User: The target is salivary protein 15a from Phlebotomus duboscqi.

Target sequence: ETPSQKCEEKYKGNTDKISCLHHCKYQYYGFIDVNYNIAQSEIRKFSNVLMDYGVVDKSKKRELKKVMHECAKQVKKEARKDSHWLNCRTSINYYRCVLTSKLIGPQRFDKAIQDYDKTISV

Starting binder: MSELIKKITDENLFKTVEEVVKIIKKEKDPEKKEEEFRELLEFLKKLGFTGALFVVVDNEKLDKEDKKIAEKVLKEILKQ

Folding the sequences together gives this model.
């Protein structure tokens, strides 16, 4: 069972929480932790996956990590302390922030994440 | 609207999606609004913009009614 399959099953009956589906996947990928934090280990994992799939050149590693750190800081400021469902939005906001940097095109990014998803058994 | 959706590329993805969503929000007929969300989301899926599907549906500028319509369409598309 892939993270996508598990997270889709978990939220299939819950129309109001589509952002939590996205968070659920990102948590299994190691890009965000269970408490919606994005620390150095999550940034390292994320950047390594993108470079391993060849969609970001390894020569851009420092720039990519800098963008990810800046985005993690920004989405933390936007997180709501008193709502689990609004904290779920952290991952989609993070996704959007990283792609706004234009270091990688959204189409190749999404393809790499889909391929990575298929390698994980949860 | 179909012409604007067909112009979506990697480079203009988020800006153009925002423009399309603004147009959909102006539609007053719920059935037409659902068809417009479906056209957008199916196009995004067809071209592999799978993360953008969530960006459309989790848009803070959508009111509760529009969000329900968009979420319904997304769930149907994910079942395919």
């Amino acid at each position: 069972e892939t993270p996508s399959q598990k997270c889709e099953e978990k939220y299939k009956g819950n129309t109001d929480k589509i952002s939590c589906l996205h968070h659920c996947k990102y948590q299994y990928y190691g890009f965000i932790d269970v408490n919606y934090n994005i620390a150095q280990s999550e940034i390292r994992k994320f950047s390594n996956v993108l470079m391993d799939y060849g969609v970001v050149d390894k020569s851009k590693k420092r720039e990519l990590k800098k963008v990810m750190h800046e985005c993690a800081k920004q989405v933390k400021k936007e997180a709501r302390k008193d709502s689990h469902w609004l904290n779920c939005r952290t991952s989609i906001n993070y996704y959007r922030c990283v792609l706004t940097s234009k270091l990688i095109g959204p189409q190749r990014f999404d393809k790499a994440i889909q391929d990575y998803d298929k390698t994980i058994s949860v | 609207m179909s012409e604007l959706i067909k112009k979506i590329t990697d480079e203009n993805l988020f800006k153009t999606v925002e423009e399309v969503v603004k147009i959909i929000k102006k539609e007053k007929d719920p059935e037409k609004k659902e068809e417009e969300f479906r056209e957008l989301l199916e196009f995004l899926k067809k071209l592999g913009f799978t993360g953008a599907l969530f960006v459309v549906v989790d848009n803070e500028k959508l009111d509760k009614e529009d969000k329900k319509i968009a979420e319904k369409v997304l769930k149907e598309i994910l079942k395919q």

All structures and binding outcomes here are computed predictions, not measurements.

Where does the Glu71 to His variant stand relative to the starting binder?

Advisor: Level with it in predicted binding. Glu71, in the binder's fifth helix, rests against target Thr15 and Asp16. Histidine hydrogen-bonds to the Thr15 backbone and trades Asp16 for target Ile18, with no net benefit. The starting design remains the parent.

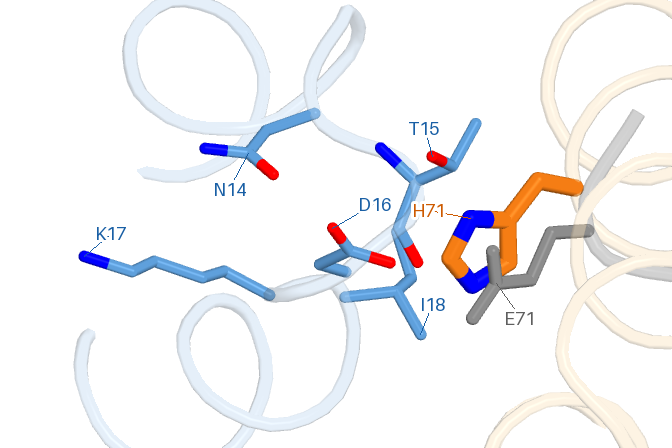
Binder Glu71 to His near target Thr15, Asp16 and Ile18, with the old side chain gray, the new one orange and target residues blue. The close-ups each come from a single predicted structure, whose polar contacts are dashed; the text counts only contacts that most of the models share.

User: Does Glu71 to Arg improve affinity?

Advisor: Yes, predicted affinity improves. Arginine lies against target Thr15 and Ile18, where glutamate meets Thr15 and Asp16. Exchanging a negative charge for a positive one near that aspartate plausibly helps. This variant becomes the parent.

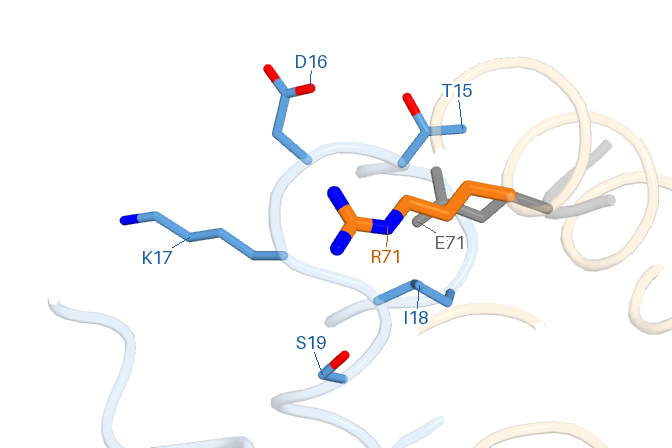
Binder Glu71 to Arg near target Thr15, Asp16 and Ile18.

User: How does Asp10 to Asn change binding?

Advisor: It leaves predicted binding as is. In this binder loop, both residues touch target Gly105, Pro106 and Gln107 and hydrogen-bond to the Gln107 backbone. The neutral amide adds another hydrogen bond to Gln107, but binder Asp58 loses its salt bridge to target Arg89, perhaps offsetting it. The parent stays.

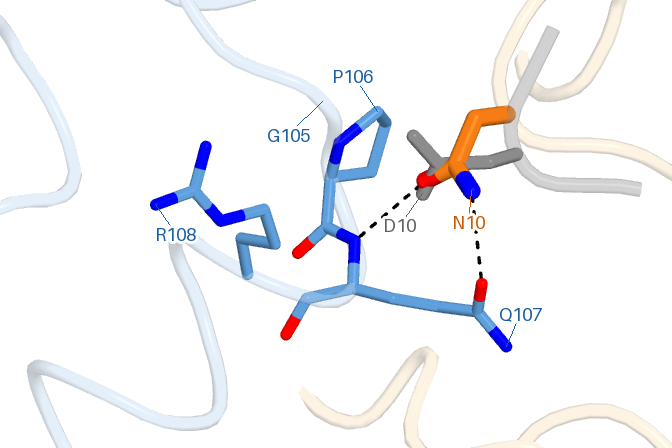
Binder Asp10 to Asn beside target Gly105, Pro106 and Gln107.

User: Is the variant with Asp10 to Leu and Phe49 to Tyr tighter or looser than the parent?

Advisor: Far looser, by prediction, and it is dropped. In the parent, both loop residues meet target Pro106 and Gln107. The variant cannot be placed reliably, so its contacts are unknown. Leucine cannot make aspartate's side-chain hydrogen bond, and tyrosine's hydroxyl may fit poorly, but neither replacement can be blamed individually.

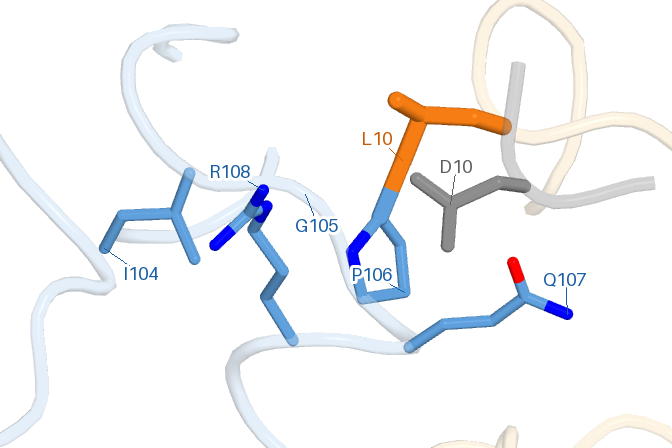
Binder Asp10 to Leu near target Gly105, Pro106 and Gln107.

User: Where does Glu60 to Pro with Arg71 to His stand?

Advisor: Level with the parent in modelled binding. Binder loop position 60 only grazes target Arg89 with either side chain. His71 keeps arginine's contacts with target Thr15 and Ile18 and extends to Gly13 and Asn14. The wider contact brings no advantage, and neither replacement is kept.

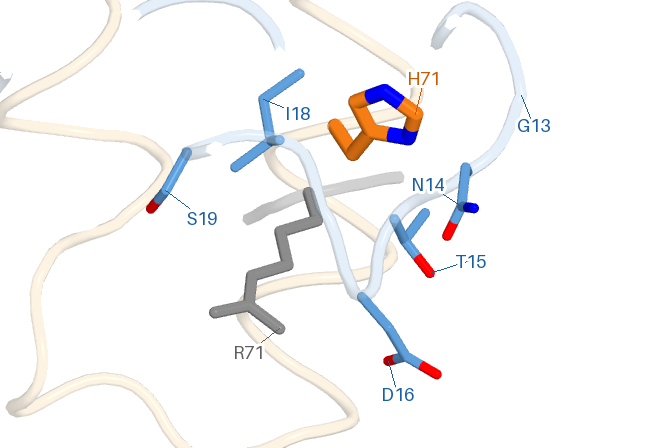
Binder Arg71 to His beside target Gly13, Asn14, Thr15 and Ile18.

User: Does Glu18 to Asp improve affinity?

Advisor: Yes, computed affinity rises. Glu18, in the binder's second helix, has no lasting contact with the target, whereas aspartate forms a salt bridge with target Arg96. The charge is the same, so the shorter side chain probably positions it better. Asp18 joins Arg71 in the parent.

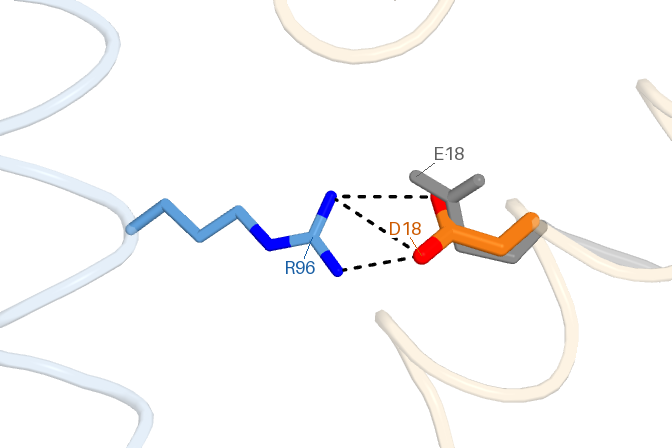
Binder Glu18 to Asp beside target Arg96.

User: How do Phe14 to Tyr and Asp18 to Trp together change binding?

Advisor: They severely erode predicted binding. In the parent's second helix, Phe14 nestles against target Tyr95, Arg96 and Leu99, while Asp18 pairs with Arg96. No trustworthy arrangement emerges for the variant. Tryptophan removes the charge and adds bulk, and tyrosine brings a hydroxyl to a largely nonpolar patch. Either could be responsible, and both are discarded.

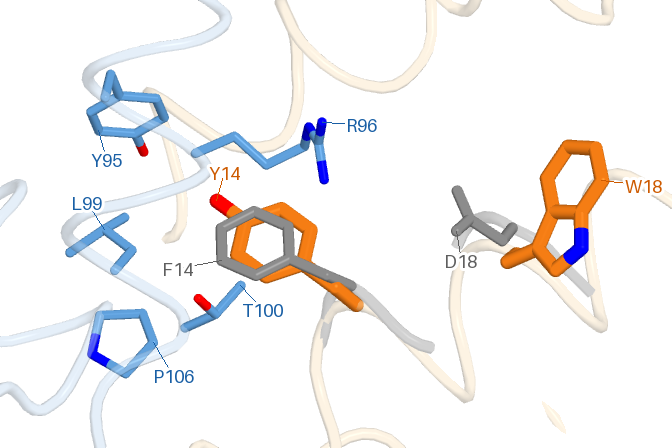
Binder Phe14 to Tyr and Asp18 to Trp near target Tyr95, Arg96 and Leu99.

User: On this parent, does Asp10 to Asn give a tighter or looser binder?

Advisor: Neither; expected affinity matches the parent. Asparagine preserves the contacts with target Gly105 and Pro106 and again adds a hydrogen bond to Gln107, while binder Asp58 again loses target Arg89. The charge at binder position 10 appears dispensable, though Asp10 stays.

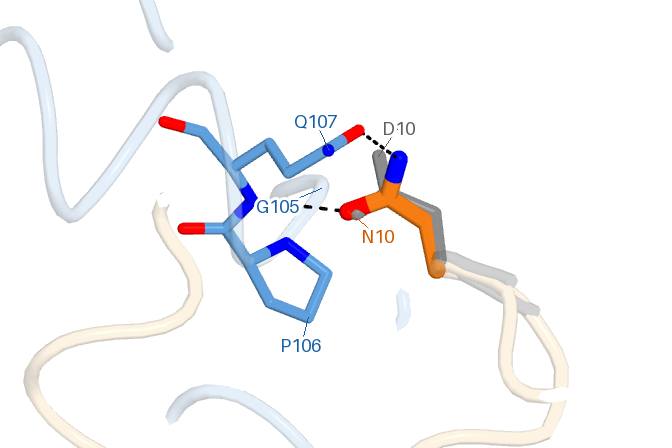
Binder Asp10 to Asn next to target Gly105, Pro106 and Gln107.

User: Where does Arg71 to His alone stand?

Advisor: Behind the parent in predicted binding, so Arg71 stays. Here arginine hydrogen-bonds to the backbone of target Asp16. Histidine bonds to the backbone of target Lys12 instead and touches more of that loop, while the salt bridge from binder Asp58 to target Arg89 disappears. Being mostly neutral, histidine may suit the area around Asp16 less well, although the contacts do not explain why it costs nothing alongside Glu60 to Pro.

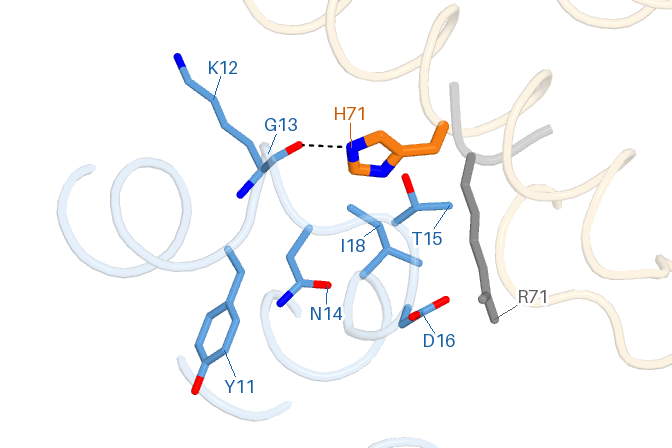
Binder Arg71 to His near target Lys12, Thr15, Asp16 and Ile18.

User: Does Gly48 to Tyr improve affinity?

Advisor: No, modelled affinity drops. This binder loop glycine just brushes target Gln107 and Asp110, while tyrosine reaches target Lys111. Nearby binder residues Leu47, Thr50 and Gly51 hydrogen-bond to the target through their backbones, so glycine may allow a useful turn that tyrosine strains. Gly48 is retained.

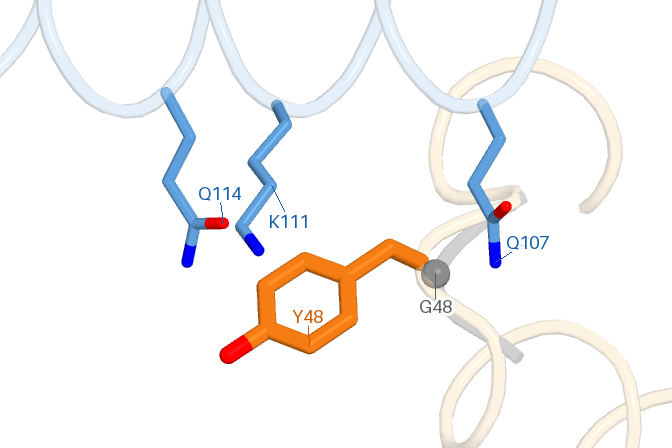
Binder Gly48 to Tyr near target Gln107, Lys111 and Gln114.

User: How do Ala52 to Ser and Asp58 to Glu change binding?

Advisor: They boost predicted binding. Both sit in the binder's fourth helix. Position 52 skims target Tyr95 and Asp110 before and after. The longer Glu58 gives up the salt bridge to target Arg89, keeps touching Ile92 and hydrogen-bonds to Ser19. Binder Val55 also gains contact with target Arg96, and binder Lys75 a hydrogen bond to target Thr15. Position 58 changes more visibly, but the credit belongs to the pair, and both enter the parent.

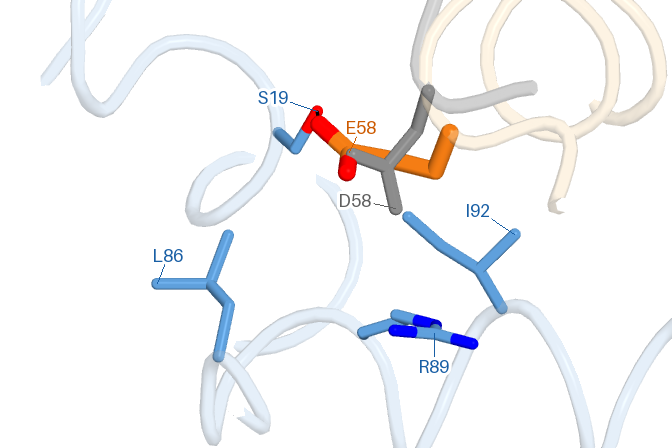
Binder Asp58 to Glu among target Ser19, Arg89 and Ile92.

User: Is the Val55 to Ile variant tighter or looser?

Advisor: Neither; computed affinity is about the same. From the binder's fourth helix, both branched side chains lean on target Tyr95 and Arg96. The extra carbon seems to fit without finding a new partner, so Val55 stays.

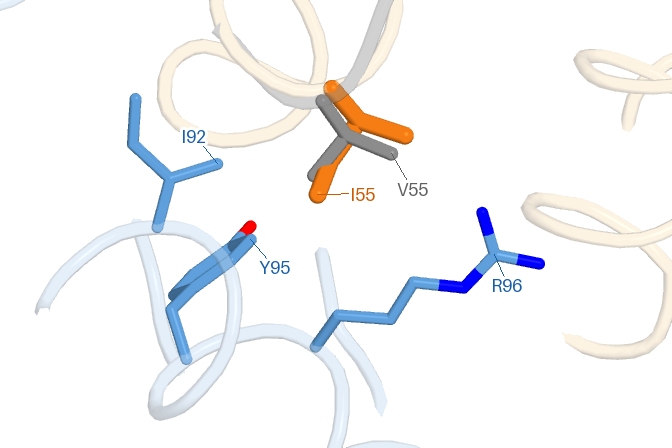
Binder Val55 to Ile near target Ile92, Tyr95 and Arg96.

User: Where does Phe49 to Trp stand?

Advisor: Level with the parent, as predicted binding goes. Either ring in this binder loop covers target Pro106 and Gln107, suggesting that phenylalanine already supplies the useful surface. The parent is unchanged.

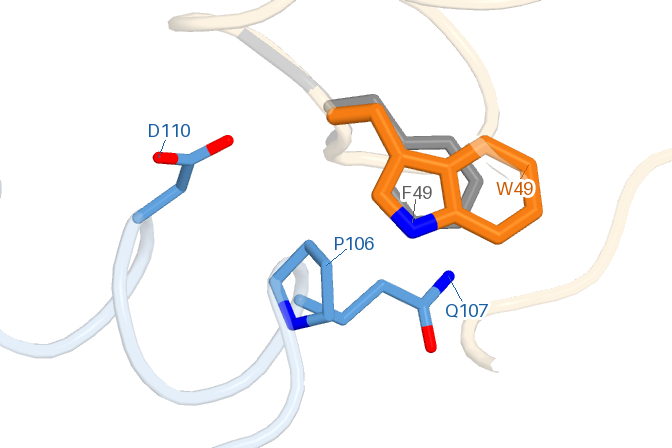
Binder Phe49 to Trp beside target Pro106, Gln107 and Asp110.

User: Does Lys75 to Met improve affinity?

Advisor: No, predicted affinity is steady. Lys75, in the binder's fifth helix, touches target Gly13 and hydrogen-bonds to Thr15. Methionine loses that bond but spreads along target Lys12 through Thr15 and onto Ile18. Broader packing may balance the lost polar contact, and Lys75 remains.

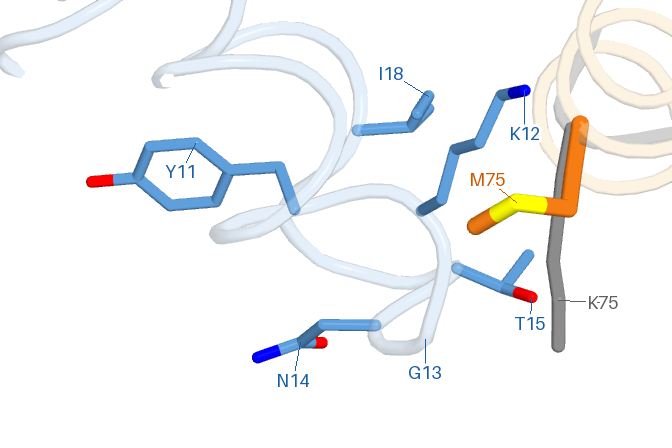
Binder Lys75 to Met near target Lys12, Gly13, Thr15 and Ile18.

User: How do Thr16 to Ile and Arg71 to His change binding?

Advisor: They leave modelled binding as is, and neither is kept. Position 16, in the binder's second helix, makes no persistent target contact either way. His71 retains target Thr15 and Ile18 and adds a hydrogen bond to the Thr15 backbone, as binder Lys75 loses its own bond to that residue. Why histidine is tolerated here but not alone is unclear, since the parent also differs.

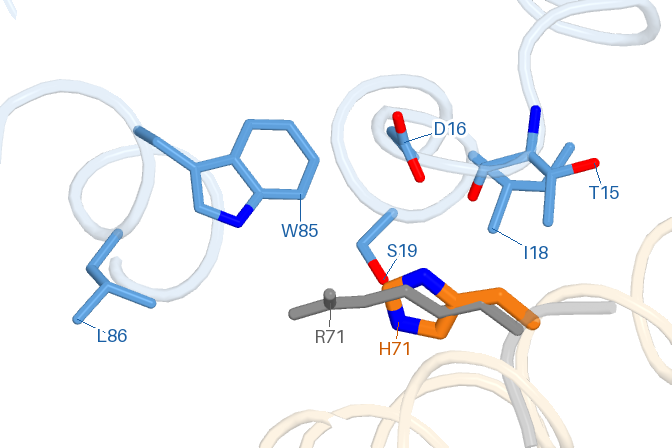
Binder Arg71 to His near target Thr15, Asp16 and Ile18.

User: Which design is best overall?

Advisor: The one carrying Glu18 to Asp, Ala52 to Ser, Asp58 to Glu and Glu71 to Arg. It is predicted to bind far better than the start, with a confidently modelled interface.

Its sequence: MSELIKKITDENLFKTVDEVVKIIKKEKDPEKKEEEFRELLEFLKKLGFTGSLFVVVENEKLDKEDKKIARKVLKEILKQ

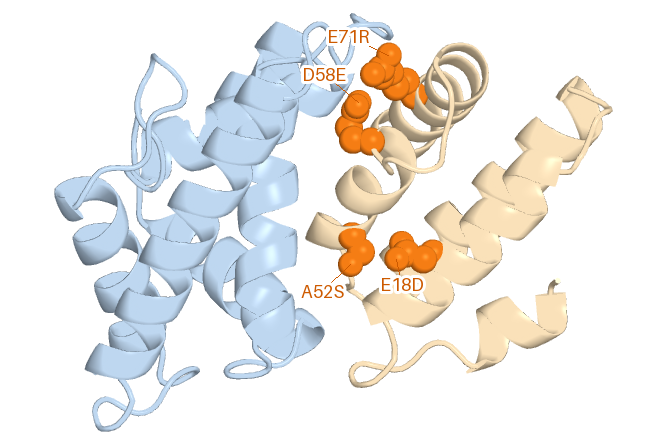
The final complex, with the target pale blue, the binder pale orange and side chains that differ from the start as orange spheres.

User: What does this target want from a binder?

Advisor: The predictions favor a short acid at binder position 18, facing target Arg96, and arginine at binder position 71, by target Thr15, Asp16 and Ile18. They also favor binder Ser52 and Glu58 together, with the glutamate reaching target Ser19.

Nonpolar binder residues carry much of the remaining interface: Phe14 and Val55 against target Tyr95 and Arg96, Phe54 against target Leu21, His22 and Ile92, and Leu74 and Leu78 against target Ile18. Beside target Pro106 and Gln107, binder position 10 accepts aspartate or asparagine, and position 49 phenylalanine or tryptophan. Glycine suits binder position 48, in a stretch whose backbone bonds to target Gln107 and Asp110.

The predictions argue against binder Tyr48, and strongly against pairing Leu10 with Tyr49 or Tyr14 with Trp18. Variants with His71 at best match their parent, and simply touching more of the target does not reliably improve predicted binding.